# Reshaping a nanobody against a DUF433 protein

The starting design was a 126-residue nanobody that had no reliably modelled position on its target, a DUF433 domain-containing protein from Pseudomonadota.

Target sequence: MMSSAIRVQPVPFGVVPCFAGTQVPVKSMFDYLEAGETLDEYLEQYPSVTHTLAIKVLEDSRKSLLTN

Starting nanobody: DVQLVESGGGLVQAGGSLRVSCAASGRTRILKTTGWFRQAPGKEREFVAAIDLDDGSTYYADSVKGRFTISRDSAKNTVYLQMNSLKPEDTAVYYCAAELIPAADGGPNQALYPYWGQGTQVTVSS

Structures and outcomes here were all computed, so every statement about binding is a prediction from a modelled interface. Residues are numbered sequentially along each chain, without an antibody numbering scheme.

## Step 1

Glycine in place of Pro114 and phenylalanine in place of Tyr115, both in the nanobody's CDR3 loop, were predicted to be harmful. Neither version docked convincingly, so contacts could not explain why.

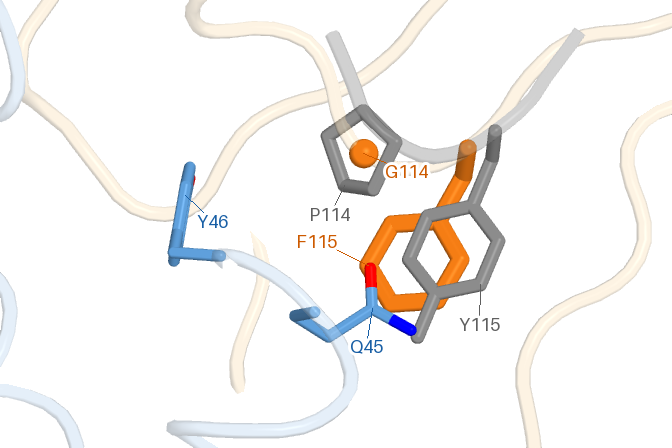
Pro114 to glycine and Tyr115 to phenylalanine near Gln45 and Tyr46, with old side chains gray, new ones orange and target residues blue. In every panel, a dashed line is a polar contact in that particular model; the text goes by what most predictions agree on, which may be fewer bonds.

## Step 2

Methionine in place of Arg27 in CDR1, with glycine in place of Leu112 and lysine in place of Pro114 in CDR3, gave a predicted loss. Placement remained uncertain, and the starting design was kept.

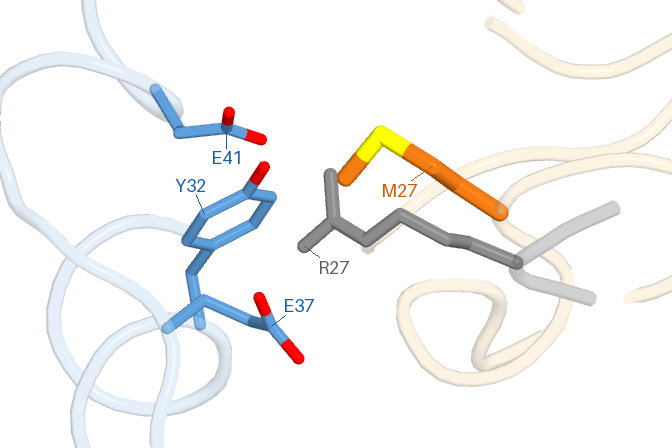
Arg27 to methionine near the target's Tyr32, Glu37 and Glu41.

## Step 3

Glutamate in place of Asp105 in CDR3 brought a large predicted gain. The nanobody now had a defined position, with Glu105 against Val16 on a target strand. Glutamate keeps the charge but adds a methylene group, which may have helped it reach the valine. This became the best design so far.

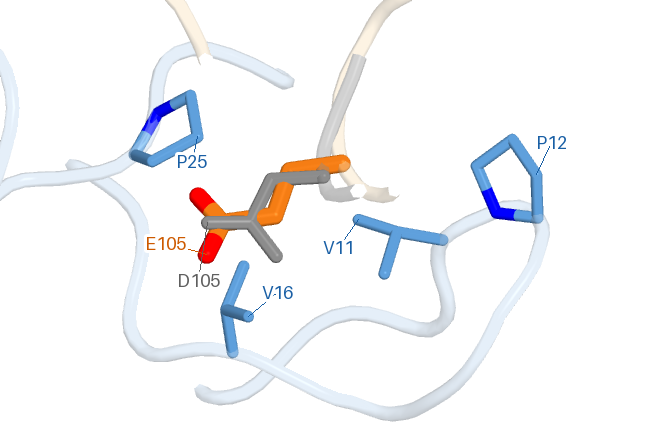
Asp105 to glutamate beside the target's Val11, Pro12, Val16 and Pro25.

## Step 4

Tryptophan in place of Tyr59 in CDR2 and valine in place of Ile101 in CDR3 were predicted to be very harmful. Tryptophan still lay against the target's Phe13. Isoleucine had bridged the target's Pro25 and Tyr46, whereas the shorter valine reached only Pro25. The pair was dropped.

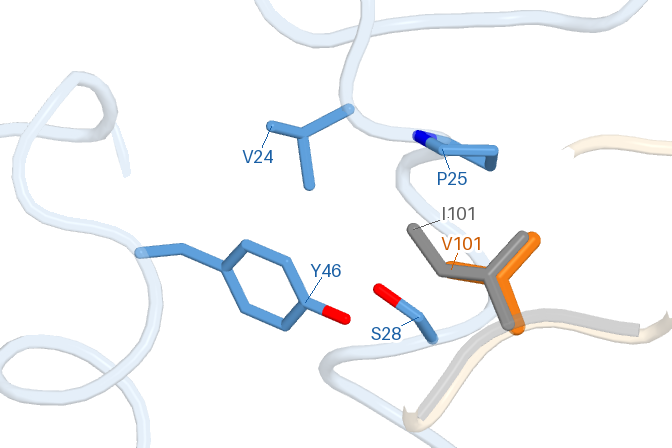
Ile101 to valine near the target's Pro25 and Tyr46.

## Step 5

Threonine in place of Ile30 in CDR1, with valine in place of Ile101, was predicted to be harmless, though no improvement, and was not kept. Threonine preserved contact with the target's Tyr32 and Glu37, and the nanobody's Arg27 added packing against Glu37. Valine again lost Tyr46, so that alone probably did not explain step 4.

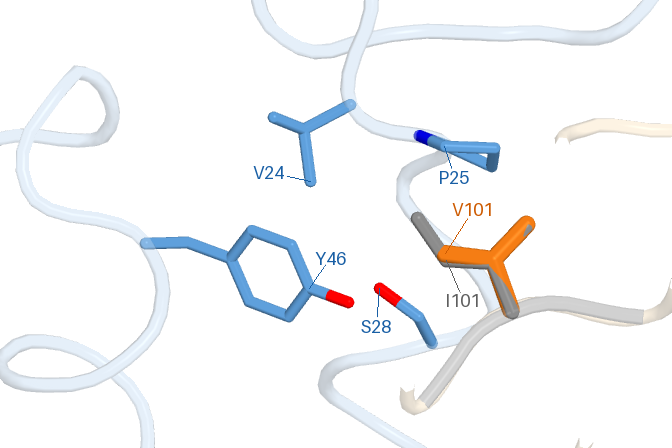
Ile101 to valine among the target's Val24, Pro25, Ser28 and Tyr46.

## Step 6

Asparagine in place of Arg27 produced a large predicted loss. Arginine had hydrogen-bonded to the target's Tyr32 and formed salt bridges with Glu37 and Glu41. Short, neutral asparagine managed only a hydrogen bond to Glu37, apparently a poor exchange in this design, so arginine stayed.

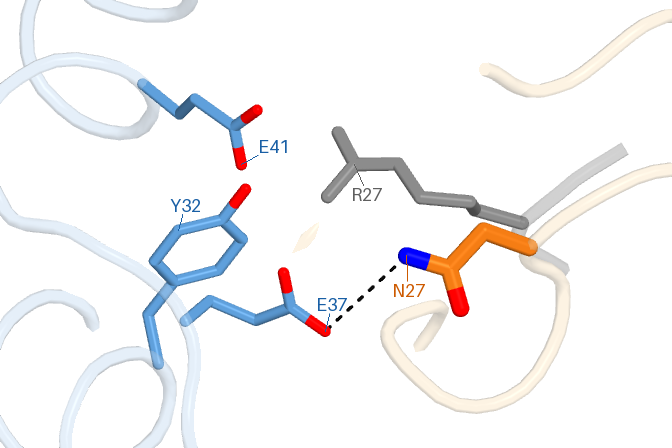
Arg27 to asparagine facing the target's Tyr32, Glu37 and Glu41.

## Step 7

Aspartate in place of Glu99 and tyrosine in place of Glu105, both in CDR3, were predicted to be strongly harmful. Glu99 had only grazed the target's Tyr46, while Glu105 had rested on Val16. The variant could not be placed reliably, leaving the cause unresolved.

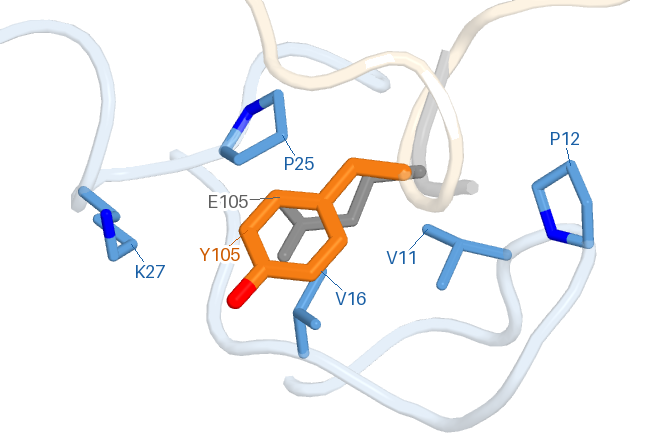
Glu105 to tyrosine near the target's Val11, Val16 and Pro25.

## Step 8

With glycine in place of Tyr59 and arginine in place of Pro108 in CDR3, the predicted loss was large. The original rings had covered the target's Phe13 and Pro12, respectively. Losing both nonpolar contacts on one target loop may explain why docking became uncertain.

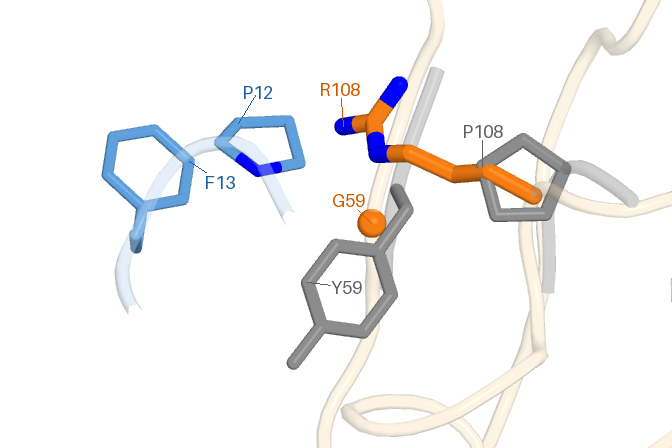
Pro108 to arginine and Tyr59 to glycine by the target's Pro12 and Phe13.

## Step 9

Glycine in place of Ile30 and phenylalanine in place of Tyr115 were predicted to be very harmful. Glycine gave up the packing on the target's Tyr32 and Glu37, and the nanobody's Arg27 lost its hydrogen bond to that tyrosine. Phenylalanine still met the target's Gln45 but, lacking a hydroxyl, no longer hydrogen-bonded to it. Neither was kept.

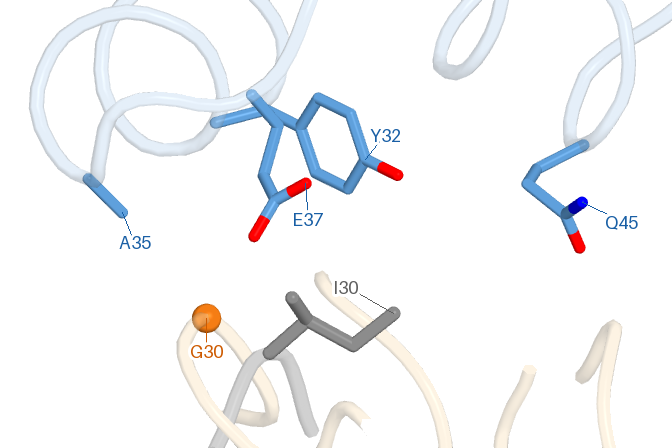
Ile30 to glycine near the target's Tyr32, Ala35 and Glu37.

## Step 10

Threonine in place of Ile30 and alanine in place of Glu99 were predicted to be helpful, and both entered the best design so far. Threonine, branched like isoleucine, still sat against the target's Tyr32 and Glu37, and alanine brushed Tyr46 as glutamate had. These contacts did not explain the gain, though shedding a charge near an acidic target surface might have contributed.

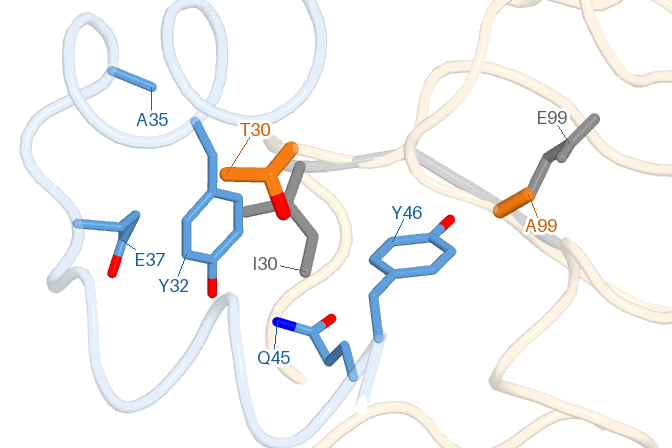
Ile30 to threonine and Glu99 to alanine near the target's Tyr32, Glu37 and Tyr46.

## Step 11

Asparagine in place of Arg27, now with histidine in place of Tyr115, yielded a predicted gain, and both were carried forward. Arginine's only salt bridge at this stage, to the target's Glu41, gave way to a hydrogen bond with Glu37. Histidine preserved both packing and hydrogen bonding with the target's Gln45, and the nanobody's Lys32 gained a salt bridge to Asp31. The contrast with step 6 suggested that asparagine's value depended on its surroundings.

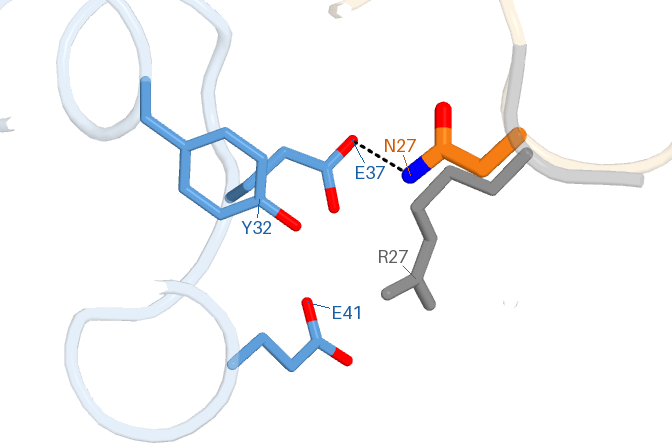
Arg27 to asparagine beside the target's Tyr32, Glu37 and Glu41.

## Step 12

Leucine in place of Ile101 and valine in place of Asn109 in CDR3 were predicted to be harmful and were discarded. Leucine still spanned the target's Pro25 and Tyr46, and the nanobody's Glu105 also reached Pro25. Valine traded asparagine's hydrogen bond to the target's Gln23 for contact with Pro12, possibly the costlier change.

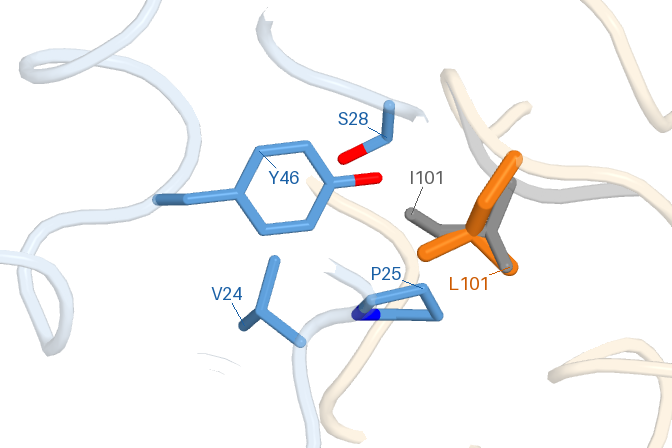
Ile101 to leucine near the target's Pro25 and Tyr46.

## Step 13

Leucine in place of Glu105 led to a predicted loss, so glutamate remained. Both lay against the target's Val16, and the contacts offered no explanation. Greater hydrophobicity was evidently not enough; the site may suit a flexible chain with a polar tip.

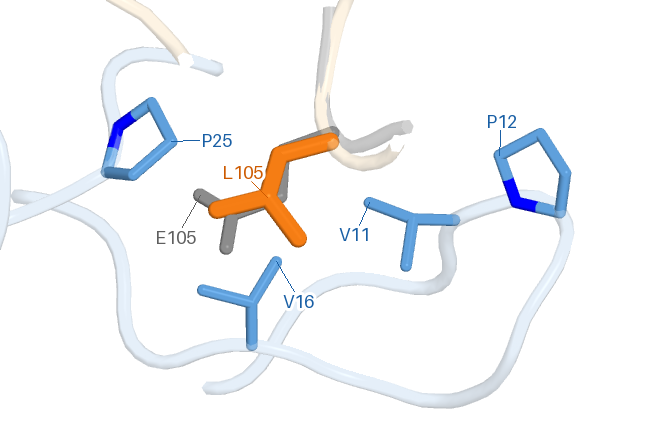
Glu105 to leucine near the target's Val11, Val16 and Pro25.

## Step 14

Lysine in place of Arg29 in CDR1, valine in place of Ile101 and leucine in place of Pro114 together caused a large predicted loss. Arg29 had made a salt bridge with the target's Glu37 and a hydrogen bond to the Ala35 backbone. Ile101 had contacted Pro25 and Tyr46, and Pro114 had met Gln45 and Tyr46. No dependable pose survived, and no single replacement could be blamed.

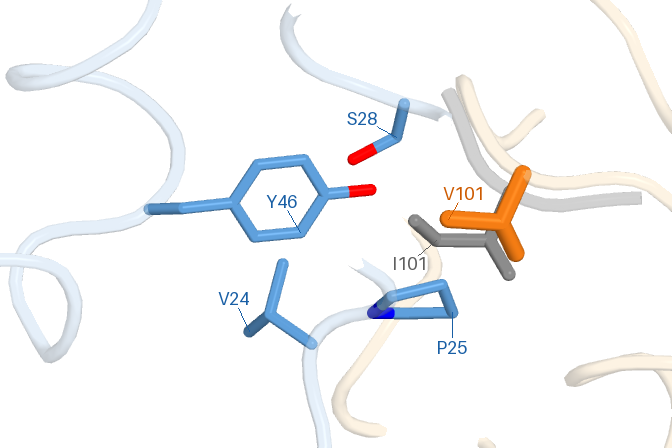
Ile101 to valine by the target's Val24, Pro25 and Tyr46.

## Step 15

Leucine in place of Tyr59, with proline in place of Ala104 and isoleucine in place of Gly106 in CDR3, was predicted to be helpful. Residues 59 and 104 stayed against the target's Phe13, and Pro104 added a main-chain hydrogen bond to its backbone, perhaps by stiffening the loop. Ile106 newly skimmed the target's Pro12, while the nanobody's Pro108 and Leu112 left Pro12 and Val24, respectively. All three replacements joined the best design so far, their separate contributions unknown.

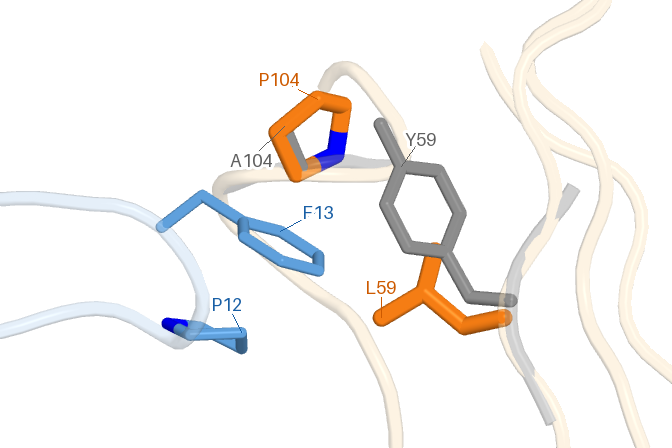
Ala104 to proline and Tyr59 to leucine around the target's Pro12 and Phe13.

## Step 16

Arginine in place of Leu100 in CDR3 was predicted to be very harmful. Leucine had nestled among the target's Tyr32, Tyr42, Gln45 and Tyr46. Arginine kept the backbone hydrogen bond to Tyr46 and added a hydrogen bond to Gln45, but lost Tyr42. This aromatic pocket probably accommodated a charge poorly, and leucine was retained.

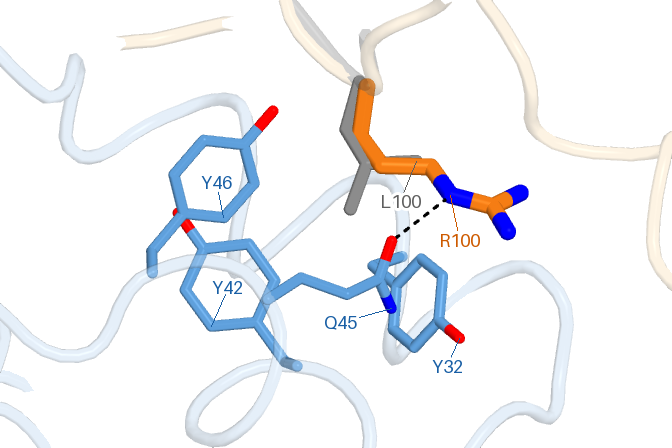
Leu100 to arginine among the target's Tyr32, Tyr42, Gln45 and Tyr46.

## Step 17

Serine in place of Asn27 and tyrosine in place of Lys32, both in CDR1, gave a large predicted loss. Serine lost the hydrogen bond to the target's Glu37, and tyrosine only grazed Asp31, lysine's salt-bridge partner. The nanobody's Leu100 gained contact with Ser28 but lost Gln45 and its backbone bond to Tyr46, suggesting a wider shift. Both were set aside.

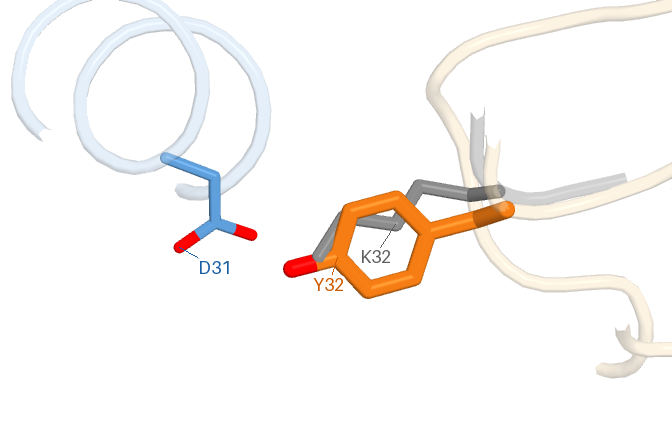
The nanobody's Lys32 changed to tyrosine beside the target's Asp31.

## Step 18

For tyrosine in place of Thr30 and leucine in place of Glu105, the predicted loss was large. The bulkier tyrosine still contacted the target's Tyr32 and Glu37, but leucine exchanged Val11 and Val16 for Pro25. Leu100 suffered the same contact changes as in step 17, so disturbance of that central anchor may have mattered. The pair was not adopted.

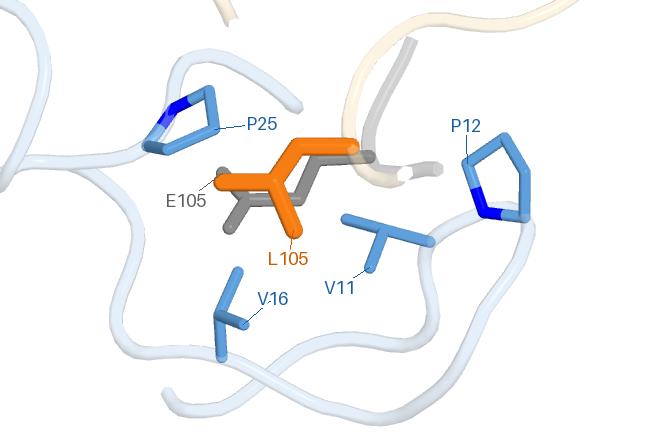
Glu105 to leucine among the target's Val11, Val16 and Pro25.

## Step 19

Asparagine in place of Thr30, lysine in place of Ile101 and methionine in place of His115 were predicted to be strongly harmful. The old residues had engaged the target's Tyr32 and Glu37, Pro25 and Tyr46, and Gln45, respectively. The variant had no trustworthy placement. A charge at the nonpolar 101 site was one plausible cause, though it was never tested alone.

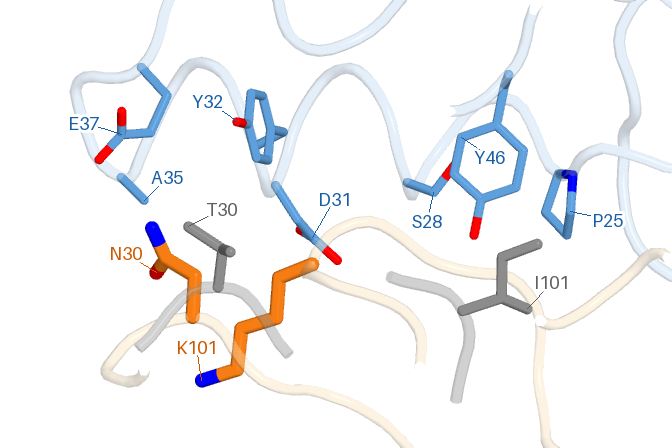
Thr30 to asparagine and Ile101 to lysine, laid onto the earlier design's pose, near the target's Pro25, Tyr32, Glu37 and Tyr46.

## The final design and what the target wants

The best design overall came from step 15, with a confidently modelled interface and a large predicted gain over the start. It carried Asn27, Thr30, Leu59, Ala99, Pro104, Glu105, Ile106 and His115 as replacements.

Final nanobody: DVQLVESGGGLVQAGGSLRVSCAASGNTRTLKTTGWFRQAPGKEREFVAAIDLDDGSTLYADSVKGRFTISRDSAKNTVYLQMNSLKPEDTAVYYCAAALIPAPEIGPNQALYPHWGQGTQVTVSS

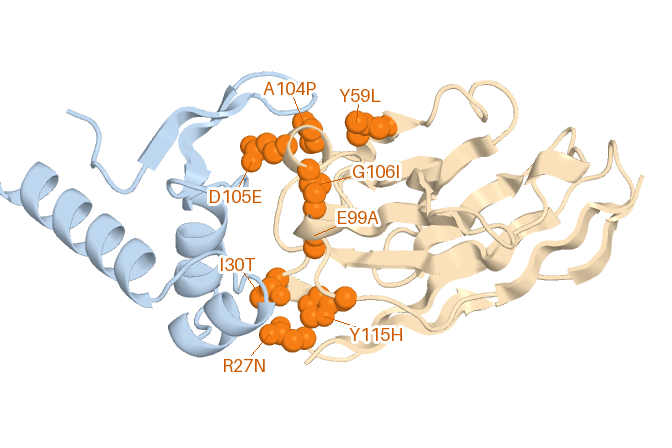
The final complex, with the target pale blue, the nanobody pale orange and side chains that differ from the start as orange spheres.

The predictions favor a nonpolar CDR3 core: leucine at 100 in the target's tyrosine pocket, isoleucine at 101 across Pro25 and Tyr46, and proline at 114 against Gln45 and Tyr46, with backbone hydrogen bonds from residues 100 and 112 to Tyr46. Leu59 and Pro104 suit the target's Phe13. At 105, beside the target's Val11 and Val16, glutamate is preferred to aspartate or leucine.

Around this core, they favor polar partners: the nanobody's Lys32 for Asp31, Asn109 for Gln23, His115 for Gln45 and, depending on context, asparagine or arginine at 27 for the acidic patch around Glu37. A modest branched side chain at 30 fits against the target's Tyr32.

They argue most clearly against arginine at 100. On the weaker evidence of combined replacements, they also discourage lysine at 101, glycine at 30 or 59, and giving up the peripheral hydrogen bonds and salt bridge for nonpolar bulk.